# Reshaping a minibinder for a bacterial SCO protein

The starting design is a helical minibinder of 68 residues that the model cannot place reliably on its target, an SCO family protein from Gammaproteobacteria.

Target sequence: MKWLMVLLWAAMAASSTAATRTDIGGPFQLTNQNGQRVTERSFGEPALLYFGFMTCPAICPTDLSKMARISRQLQQQQGITVRPVFVTIDPERDTPKKLKAYVNYFASDFVGLTGSAQEIARITDAYHVYYKKVPTGDQPGQYMMDHSTLLFLLDSQGRYLKHFGRGLDEKEIEKQVVAALADAAAGR

Starting binder: QFFLEGFSEEELKKAEEFAKEYMEKYGVKNLAEAIQSFYDRLVEDDDSEETMKKFMVLQPGMFLLELQ

Folding the sequences together gives this model.
């Protein structure tokens, strides 16, 4: 009894000292733009995740264009494949078919993810993504979403590595992505 | 300001003209109504690359009209 409690304590302490590891991220199950069920492991390659919605008046299109450029530059200049991924926070309206048209505008390899309200709530909770509806008029469909605008880097196993805010320079994001992926590959 | 990033002057002029045509055709009055109206029609109007380009330029076009 006392011996097992000591071992459990030591294991917990070791886990809490894992560098840069936080309680951000984790497993998810969602539906992609082609209607297929996917998990964090379905990509088989590093990913950049962004949470937004299609009726976002300006911020999401700008950020998705940035993601597409980063992905293209990493592939062309470094030979590194990093999948751009858009996760909707408005699944009632952002259906797989609509998402397909939306993400393809930014890049042909851009992934769009939707799901049930419960599935979206689980991934947004896991990533600590804040969002809420903000009315823009008197009609039921007249709203925007207030939400986080962070860009999340996952490794090829779907493990969270780090995130970037909107203000970070595109070339600096590329440098940090390369560094984070190299560290992850080395077991650091 | 933010809505205009990444567009040339020629592109903004075309966006403004498109927004004027859109407002007249669908009777929308402001940016939020126009975006919502276009979004709702995506399922009905074929989601081709051309249609999605129009979706992306509607925002700056409406923003320019509201400044006037």
């Amino acid at each position: 009894m006392k011996w097992l409690m000591v071992l459990l304590w030591a294991a917990m302490a070791a886990s809490s000292t894992a560098a840069t590891r936080t309680d951000i991220g984790g497993p998810f199950q969602l539906t992609n733009q082609n209607g297929q069920r996917v998990t964090e492991r379905s990509f088989g390659e590093p990913a950049l995740l962004y949470f937004g919605f299609m009726t976002c008046p300006a911020i999401c299109p700008t950020d998705l264009s940035k993601m597409a450029r980063i992905s293209r530059q990493l592939q062309q200049q470094q030979g590194i494949t990093v999948r751009p991924v858009f996760v909707t926070i408005d699944p009632e309206r952002d259906t797989p078919k609509k998402l397909k048209a939306y993400v393809n505008y930014f890049a042909s390899d851009f992934v769009g993810l939707t799901g049930s309200a419960q599935e979206i709530a689980r991934i947004t909770d896991a990533y600590h993504v804040y969002y809420k509806k903000v009315p823009t008029g008197d009609q039921p469909g007249q709203y925007m979403m207030d939400h986080s605008t962070l860009l999340f880097l996952l490794d090829s196993q779907g493990r969270y590595l780090k995130h970037f805010g909107r203000g970070l320079d595109e070339k600096e994001i590329e440098k940090q992505v390369v560094a984070a992926l190299a560290d992850a590959a080395a077991g650091r | 300001q933010f809505f205009l990033e990444g567009f040339s002057e020629e592109e903004l002029k075309k966006a403004e003209e498109f927004a004027k045509e859109y407002m007249e055709k669908y009777g929308v009055k402001n940016l939020a109504e126009a975006i919502q109206s276009f979004y709702d029609r995506l399922v009905e109007d074929d989601d081709s690359e051309e249609t999605m380009k129009k979706f992306m330029v509607l925002q700056p076009g409406m923003f320019l009209l509201e400044l006037q």

All structures and outcomes here are computed rather than measured, so read every effect on binding as a prediction. Each trial mutates the binder and is compared with the parent, the best design so far. Target residues are labelled as such; all others are the binder's.

## 1. Q1N and P60A

What do Q1N, at the N-terminus, and P60A, in helix 3, do?

Prediction: The variant far outperforms the start in silico and becomes the parent. It adopts a defined pose, with N1 hydrogen-bonding to target T62. A60 has no consistent partner, but replacing proline may steady its helix. Either mutation could be responsible.

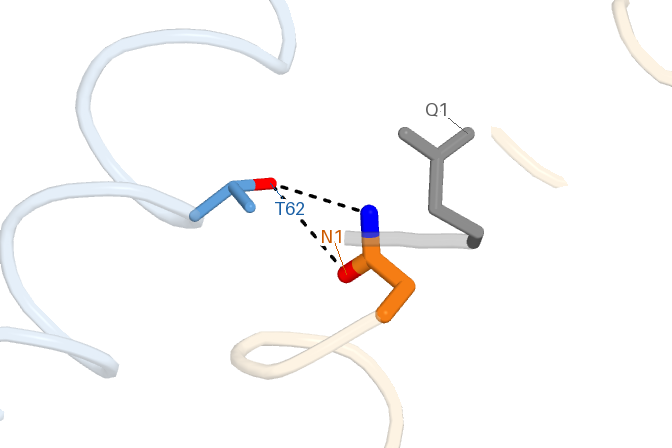
Q1N beside target T62, with the old binder laid onto the new pose; old side chains are gray, new ones orange and target residues blue. Each close-up shows one of several predicted models, with close polar atoms joined by dashes; only those that persist from model to model count as bonds in the text.

## 2. F3Y and F55Y

What if F3Y, in the N-terminal loop, and F55Y, in helix 3, each add a hydroxyl?

Prediction: Predicted affinity falls sharply, and the parent stays. The pose shifts, with residue 3 leaving target P61, T62 and Y105 for P57 and A58. Y55 hydrogen-bonds to the backbone of target M54, but N1 loses its bond and F2 loses target S65 and K66. Displacing the loop seems to outweigh the gains.

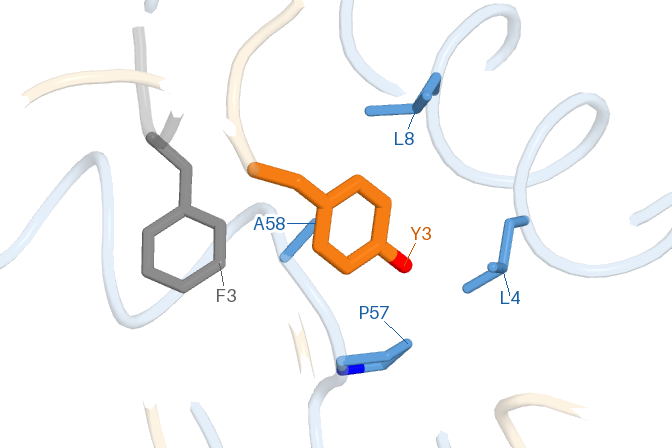
F3Y with target P57 and A58, the old binder laid onto the new pose.

## 3. E44D and M56V

How do shorter side chains fare, with E44D in helix 2 and M56V in helix 3?

Prediction: The pair is predicted to diminish binding greatly and is dropped. E44 hydrogen-bonds to target T95 and lies against target K97; D44 does neither. M56 covers target Y102, Y105 and F106, while valine keeps only Y105. Both positions appear to need reach.

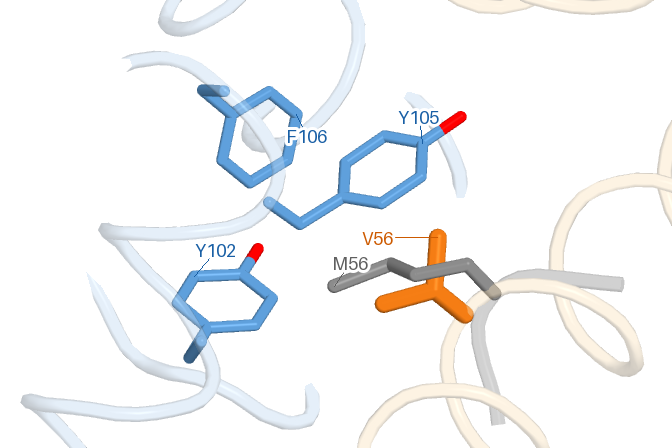
M56V with target Y102, Y105 and F106.

## 4. I35K and D47Y

What follows from I35K in helix 2 and D47Y in the loop after it?

Prediction: By the model, this variant is far less likely to bind, so the parent stays. I35 rests against target T55 and P57, and D47 against target K97, but the variant cannot be placed reliably. Burying lysine's charge where isoleucine sat may be costly.

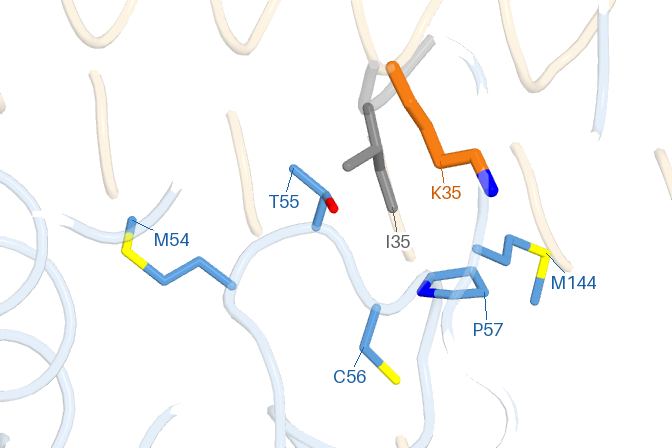
I35K with target T55, C56 and P57.

## 5. A32V and Y39I

How does helix 2 respond to A32V and Y39I?

Prediction: The variant underperforms severely in silico and is discarded. It has no dependable pose. In the parent, A32 has no lasting contact, whereas Y39 nestles among target M54, T55, R93 and K98 and hydrogen-bonds to target R93 and D94. Losing that ring and hydroxyl is the likelier cause.

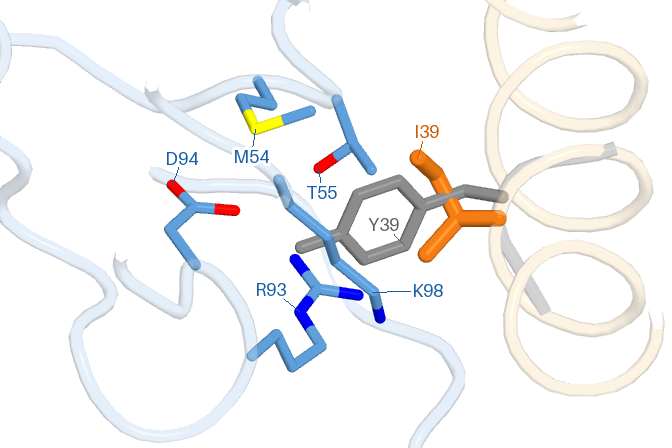
Y39I with target M54, T55, R93, D94 and K98, the variant laid onto the parent's pose.

## 6. Q36E and L42N

What happens with Q36E and L42N, both in helix 2?

Prediction: Predicted affinity falls, and neither is kept. The hydrogen bond from residue 36 to target R93 becomes a salt bridge, but residue 42 stops grazing target K98, and Y39 loses its hydrogen bonds to target D94. The new charge pair may not repay that disturbance.

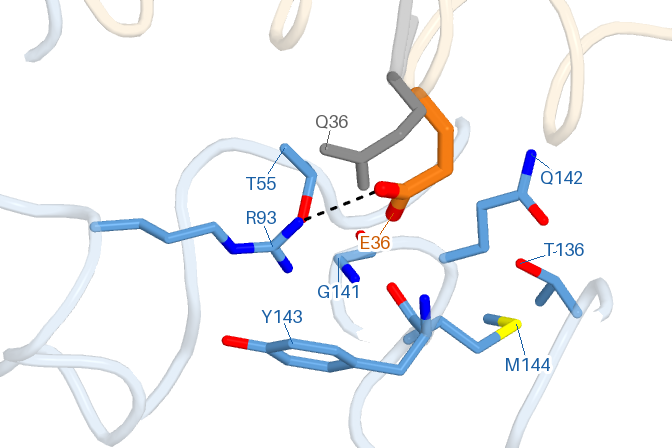
Q36E with target T55, R93 and Y143.

## 7. F2E and E5F

What if F2E and E5F swap side chains within the N-terminal loop?

Prediction: The swap is predicted to diminish binding substantially, leaving the parent in place. F2 lies across target T62, S65, K66, R69 and E170, and E5 forms a salt bridge with target R69. Neither replacement holds a contact, suggesting that the placement of ring and charge matters.

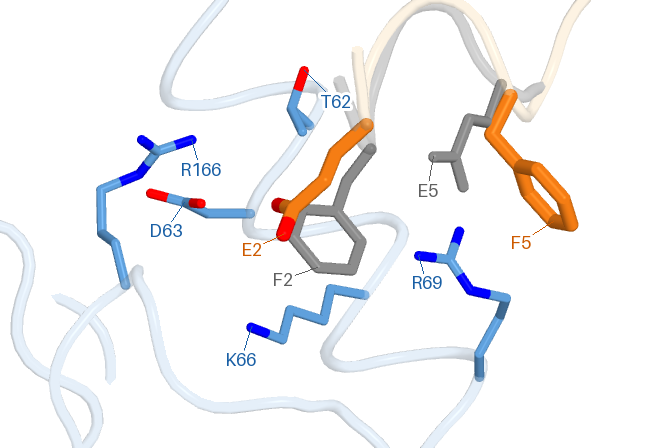
F2E and E5F with target T62, K66 and R69, the old binder laid onto the new pose.

## 8. N1Q and F55Y

How does restoring the first residue with N1Q combine with F55Y?

Prediction: In silico, the combination underperforms by a wide margin and is dropped. Q1 loses the hydrogen bond to target T62, and F2 and F3 slip off target E170 and Y105. Where F55 only brushes target M54, Y55 again bonds to its backbone. Either the longer amide or the added hydroxyl could be the burden.

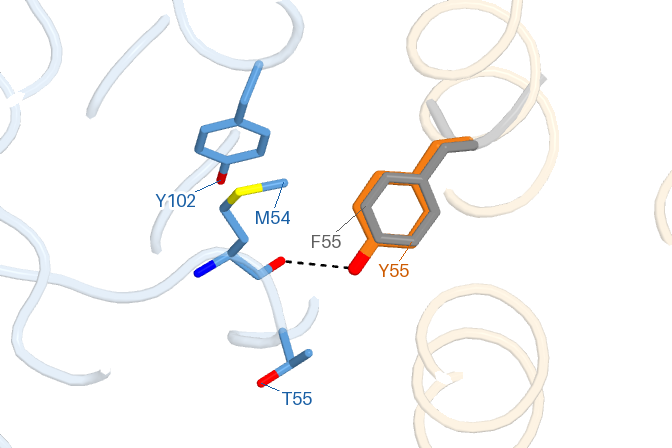
F55Y with target M54, T55 and Y102.

## 9. F3L and F7Y

What do the loop mutations F3L and F7Y bring?

Prediction: Binding is much less likely, by the model, and the parent remains. L3 meets target A58 instead of P61, T62 and Y105, while N1 and F2 lose contacts. Residue 7 skims target Y105 either way, which points toward the missing ring at position 3.

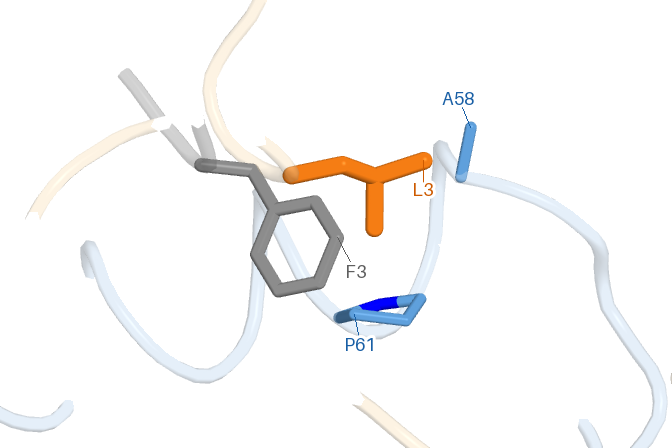
F3L with target A58 and P61, the old binder laid onto the new pose.

## 10. F2D and I35Y

What comes of F2D in the N-terminal loop and I35Y in helix 2?

Prediction: Predicted affinity falls steeply, so both are discarded. No reliable pose emerges. Aspartate probably cannot replace F2's broad contact around target K66 and R69, and tyrosine may crowd target T55 and P57.

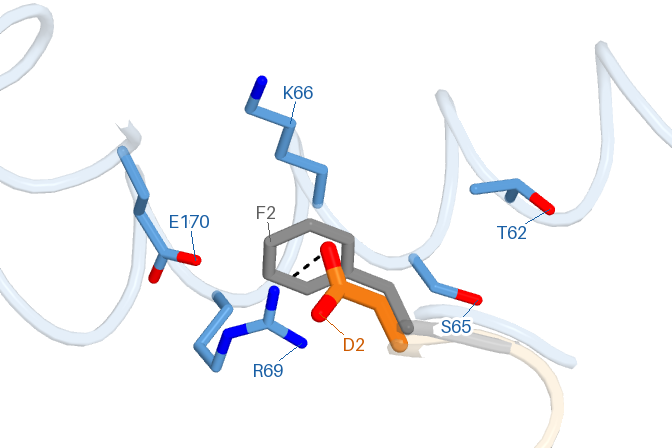
F2D with target T62, S65, K66, R69 and E170.

## 11. I35V and D47P

How do I35V in helix 2 and D47P in the following loop fare?

Prediction: Predicted affinity rises sharply, making this the parent. V35 keeps isoleucine's contacts with target T55 and P57, while P47 reaches target K98 as well as K97. Target K98 also gains contact with V43 and a salt bridge with E44. Proline may stiffen the loop and position these neighbours, though its effect is not isolated.

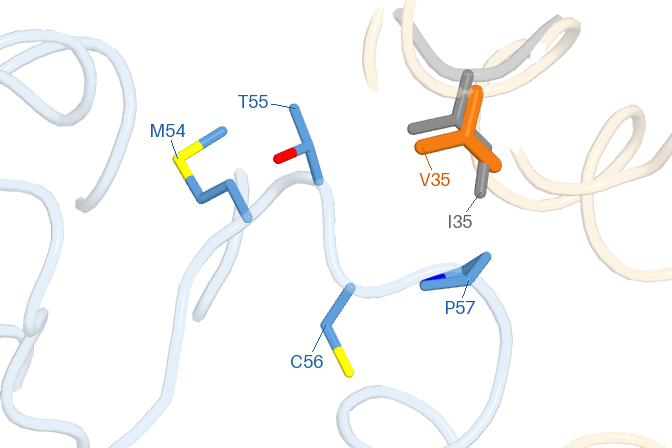
I35V with target M54, T55, C56 and P57.

## 12. F3R and Y39L

What if F3R in the loop and Y39L in helix 2 replace aromatic residues?

Prediction: The model finds binding far less likely, and the parent stays. The binder loses its defined placement. Arginine brings charge to F3's site at target P61 and T62, and leucine cannot make Y39's side-chain hydrogen bonding; either may be responsible.

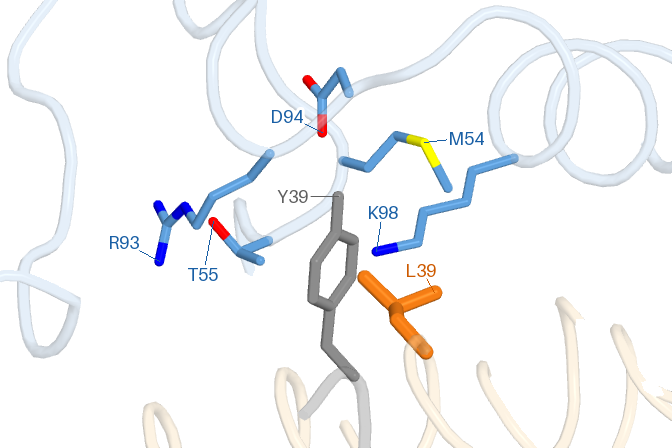
Y39L with target M54, T55, R93, D94 and K98.

## 13. Q59I and F63M

What is the effect of Q59I and F63M in helix 3?

Prediction: Together they are predicted to boost binding, and both carry forward. Q59 only grazes the target, whereas I59 sits against target P61. M63 reaches target A58, where F63 had no stable partner, and F3 trades target T62 for F106. Nonpolar side chains of suitable shape seem to match this hydrophobic patch.

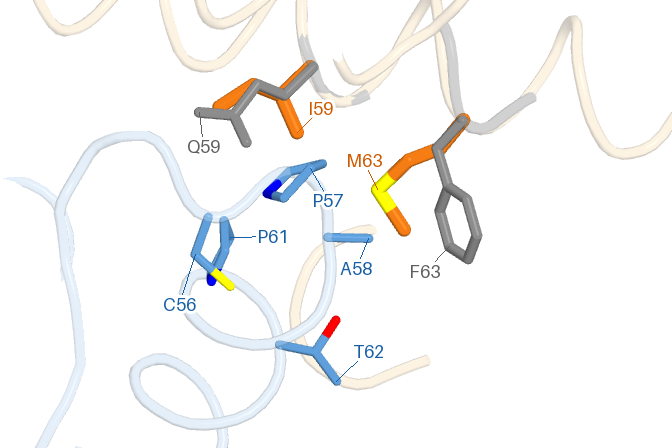
Q59I and F63M with target P57, A58 and P61.

## 14. L31D and P47Y

Where do L31D in helix 2 and P47Y in the next loop lead?

Prediction: This design underperforms heavily in silico and is set aside. L31 touches target P57 and A58, but D31 keeps only P57. Y47 still meets target K97 and K98, yet E44's salt bridge disappears. Charge on a nonpolar surface and a looser loop are both plausible causes.

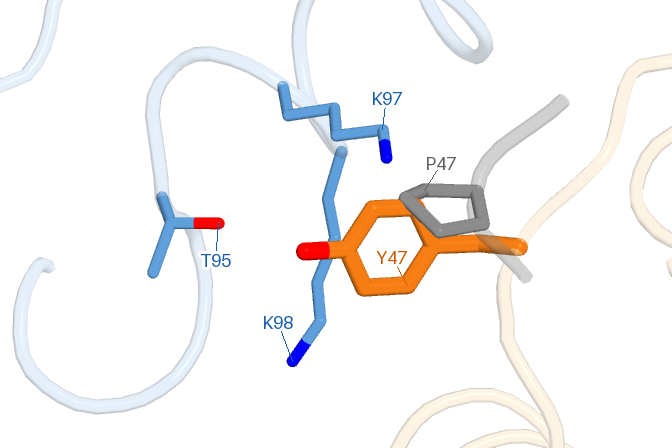
P47Y with target T95, K97 and K98.

## 15. Y39Q and I59N

How do amides fare, with Y39Q in helix 2 and I59N in helix 3?

Prediction: They are predicted to diminish binding markedly, so the parent stands. The pose shifts. Q39 touches target T55 and R93 without tyrosine's hydrogen bonds, and N59 merely skims the patch around target P61. Both sites probably miss the larger nonpolar surface.

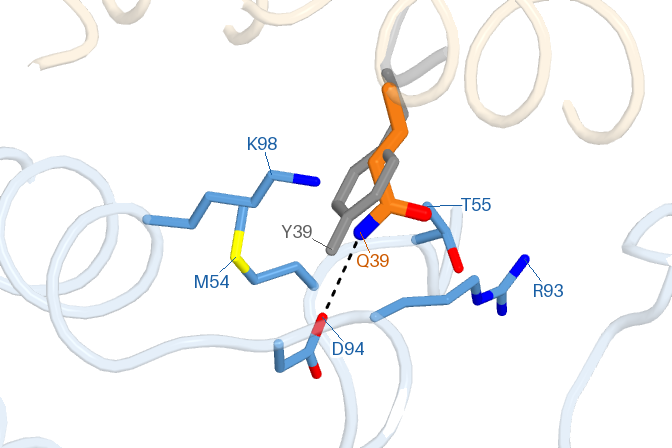
Y39Q with target M54, T55, R93, D94 and K98.

## 16. F2P and A32V

What results from F2P in the loop and A32V in helix 2?

Prediction: Predicted affinity is essentially unchanged, and the parent is retained. P2 keeps F2's contacts except target E170. A32 only brushes target P57, while V32 meets target T136 and M144, and Q36 gains a hydrogen bond to the backbone of target Y143. Both mutations may be neutral, or their effects may cancel.

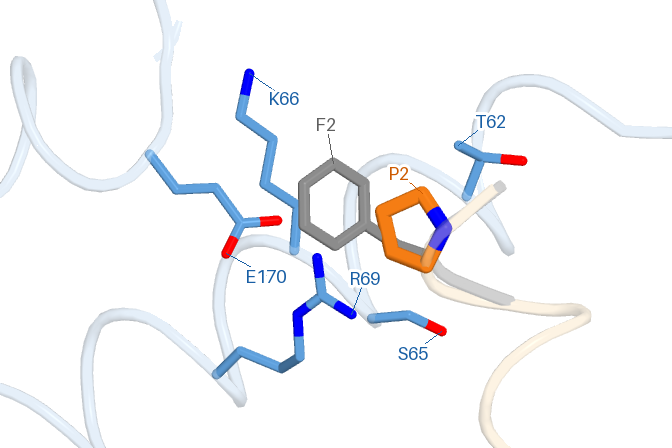
F2P with target T62, S65, K66, R69 and E170.

## 17. E5W and F7I

How does the N-terminal loop take E5W and F7I?

Prediction: The variant is far less likely to bind, by the model, and is dropped. Residue 5 gives up its salt bridge to target R69 to lie against target P61 and hydrogen-bond to target T62 and Y105. Residue 7 still grazes target Y105. N1 and F2 lose contacts, suggesting that tryptophan displaces its neighbours.

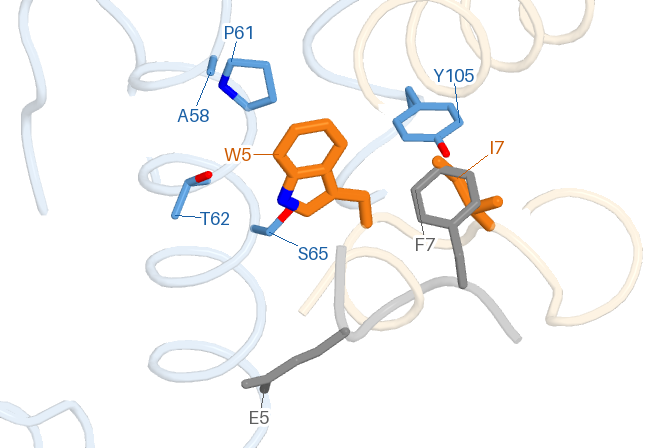
E5W and F7I with target P61, T62 and Y105, the old binder laid onto the new pose.

## 18. F2A and F3I

What happens when F2A and F3I replace the loop's adjacent rings?

Prediction: The variant underperforms in silico, so the parent stays. A2 retains only target T62, and I3 keeps target P61 but loses Y105 and F106. I59 also leaves target P61. The smaller side chains probably cover too little surface.

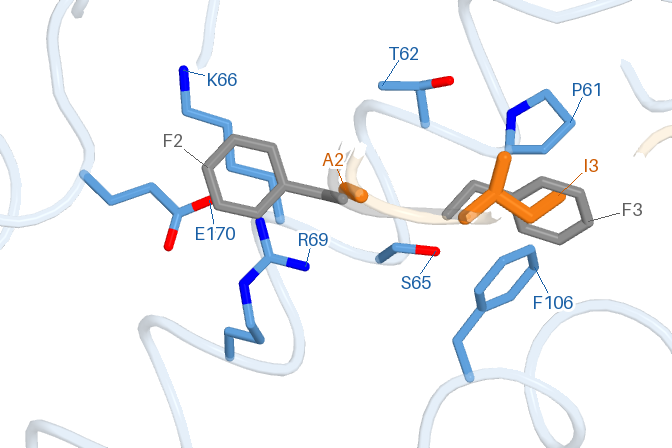
F2A and F3I with target P61, T62, K66, R69 and F106.

## The final design

The best design comes from trial 13 and far outperforms the start in silico, with a confidently modelled interface. It carries Q1N, I35V, D47P, Q59I, P60A and F63M.

Final binder: NFFLEGFSEEELKKAEEFAKEYMEKYGVKNLAEAVQSFYDRLVEDDPSEETMKKFMVLIAGMMLLELQ

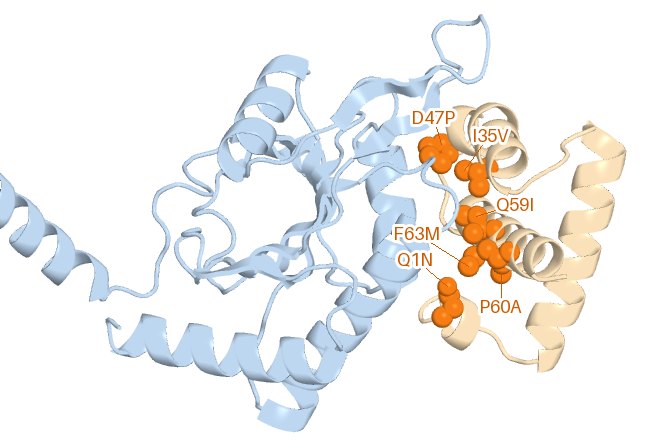
The final complex, with the target pale blue, the binder pale orange and side chains that differ from the start as orange spheres.

## What this target wants

Because the mutations come in pairs, preferences at single positions are inferences.

In helix 2, the predictions favor tyrosine at 39, combining ring contact with hydrogen bonds to target R93 and D94. They favor aliphatic residues at 31 and 35 against target P57. Around target K98, they favor valine at 43, the reach of glutamate at 44 and proline at 47.

In helix 3, they favor nonpolar side chains: M52 and M56 at the patch around target Y102, and I59 and M63 at target P61 and A58. Alanine appears preferable to proline at 60.

At the N-terminus, they favor asparagine at 1 for target T62, phenylalanine at 3 for target P61 and its aromatic neighbours, and glutamate at 5 for target R69. Position 2 suits broad nonpolar contact from phenylalanine, or possibly proline.

The predictions argue against charge at 31 or 35, acids at 2, tyrosine at 35, 47 or 55, and replacing F3 or Y39. They also caution against new hydrogen bonds or salt bridges that come at the expense of the N-terminal loop or Y39.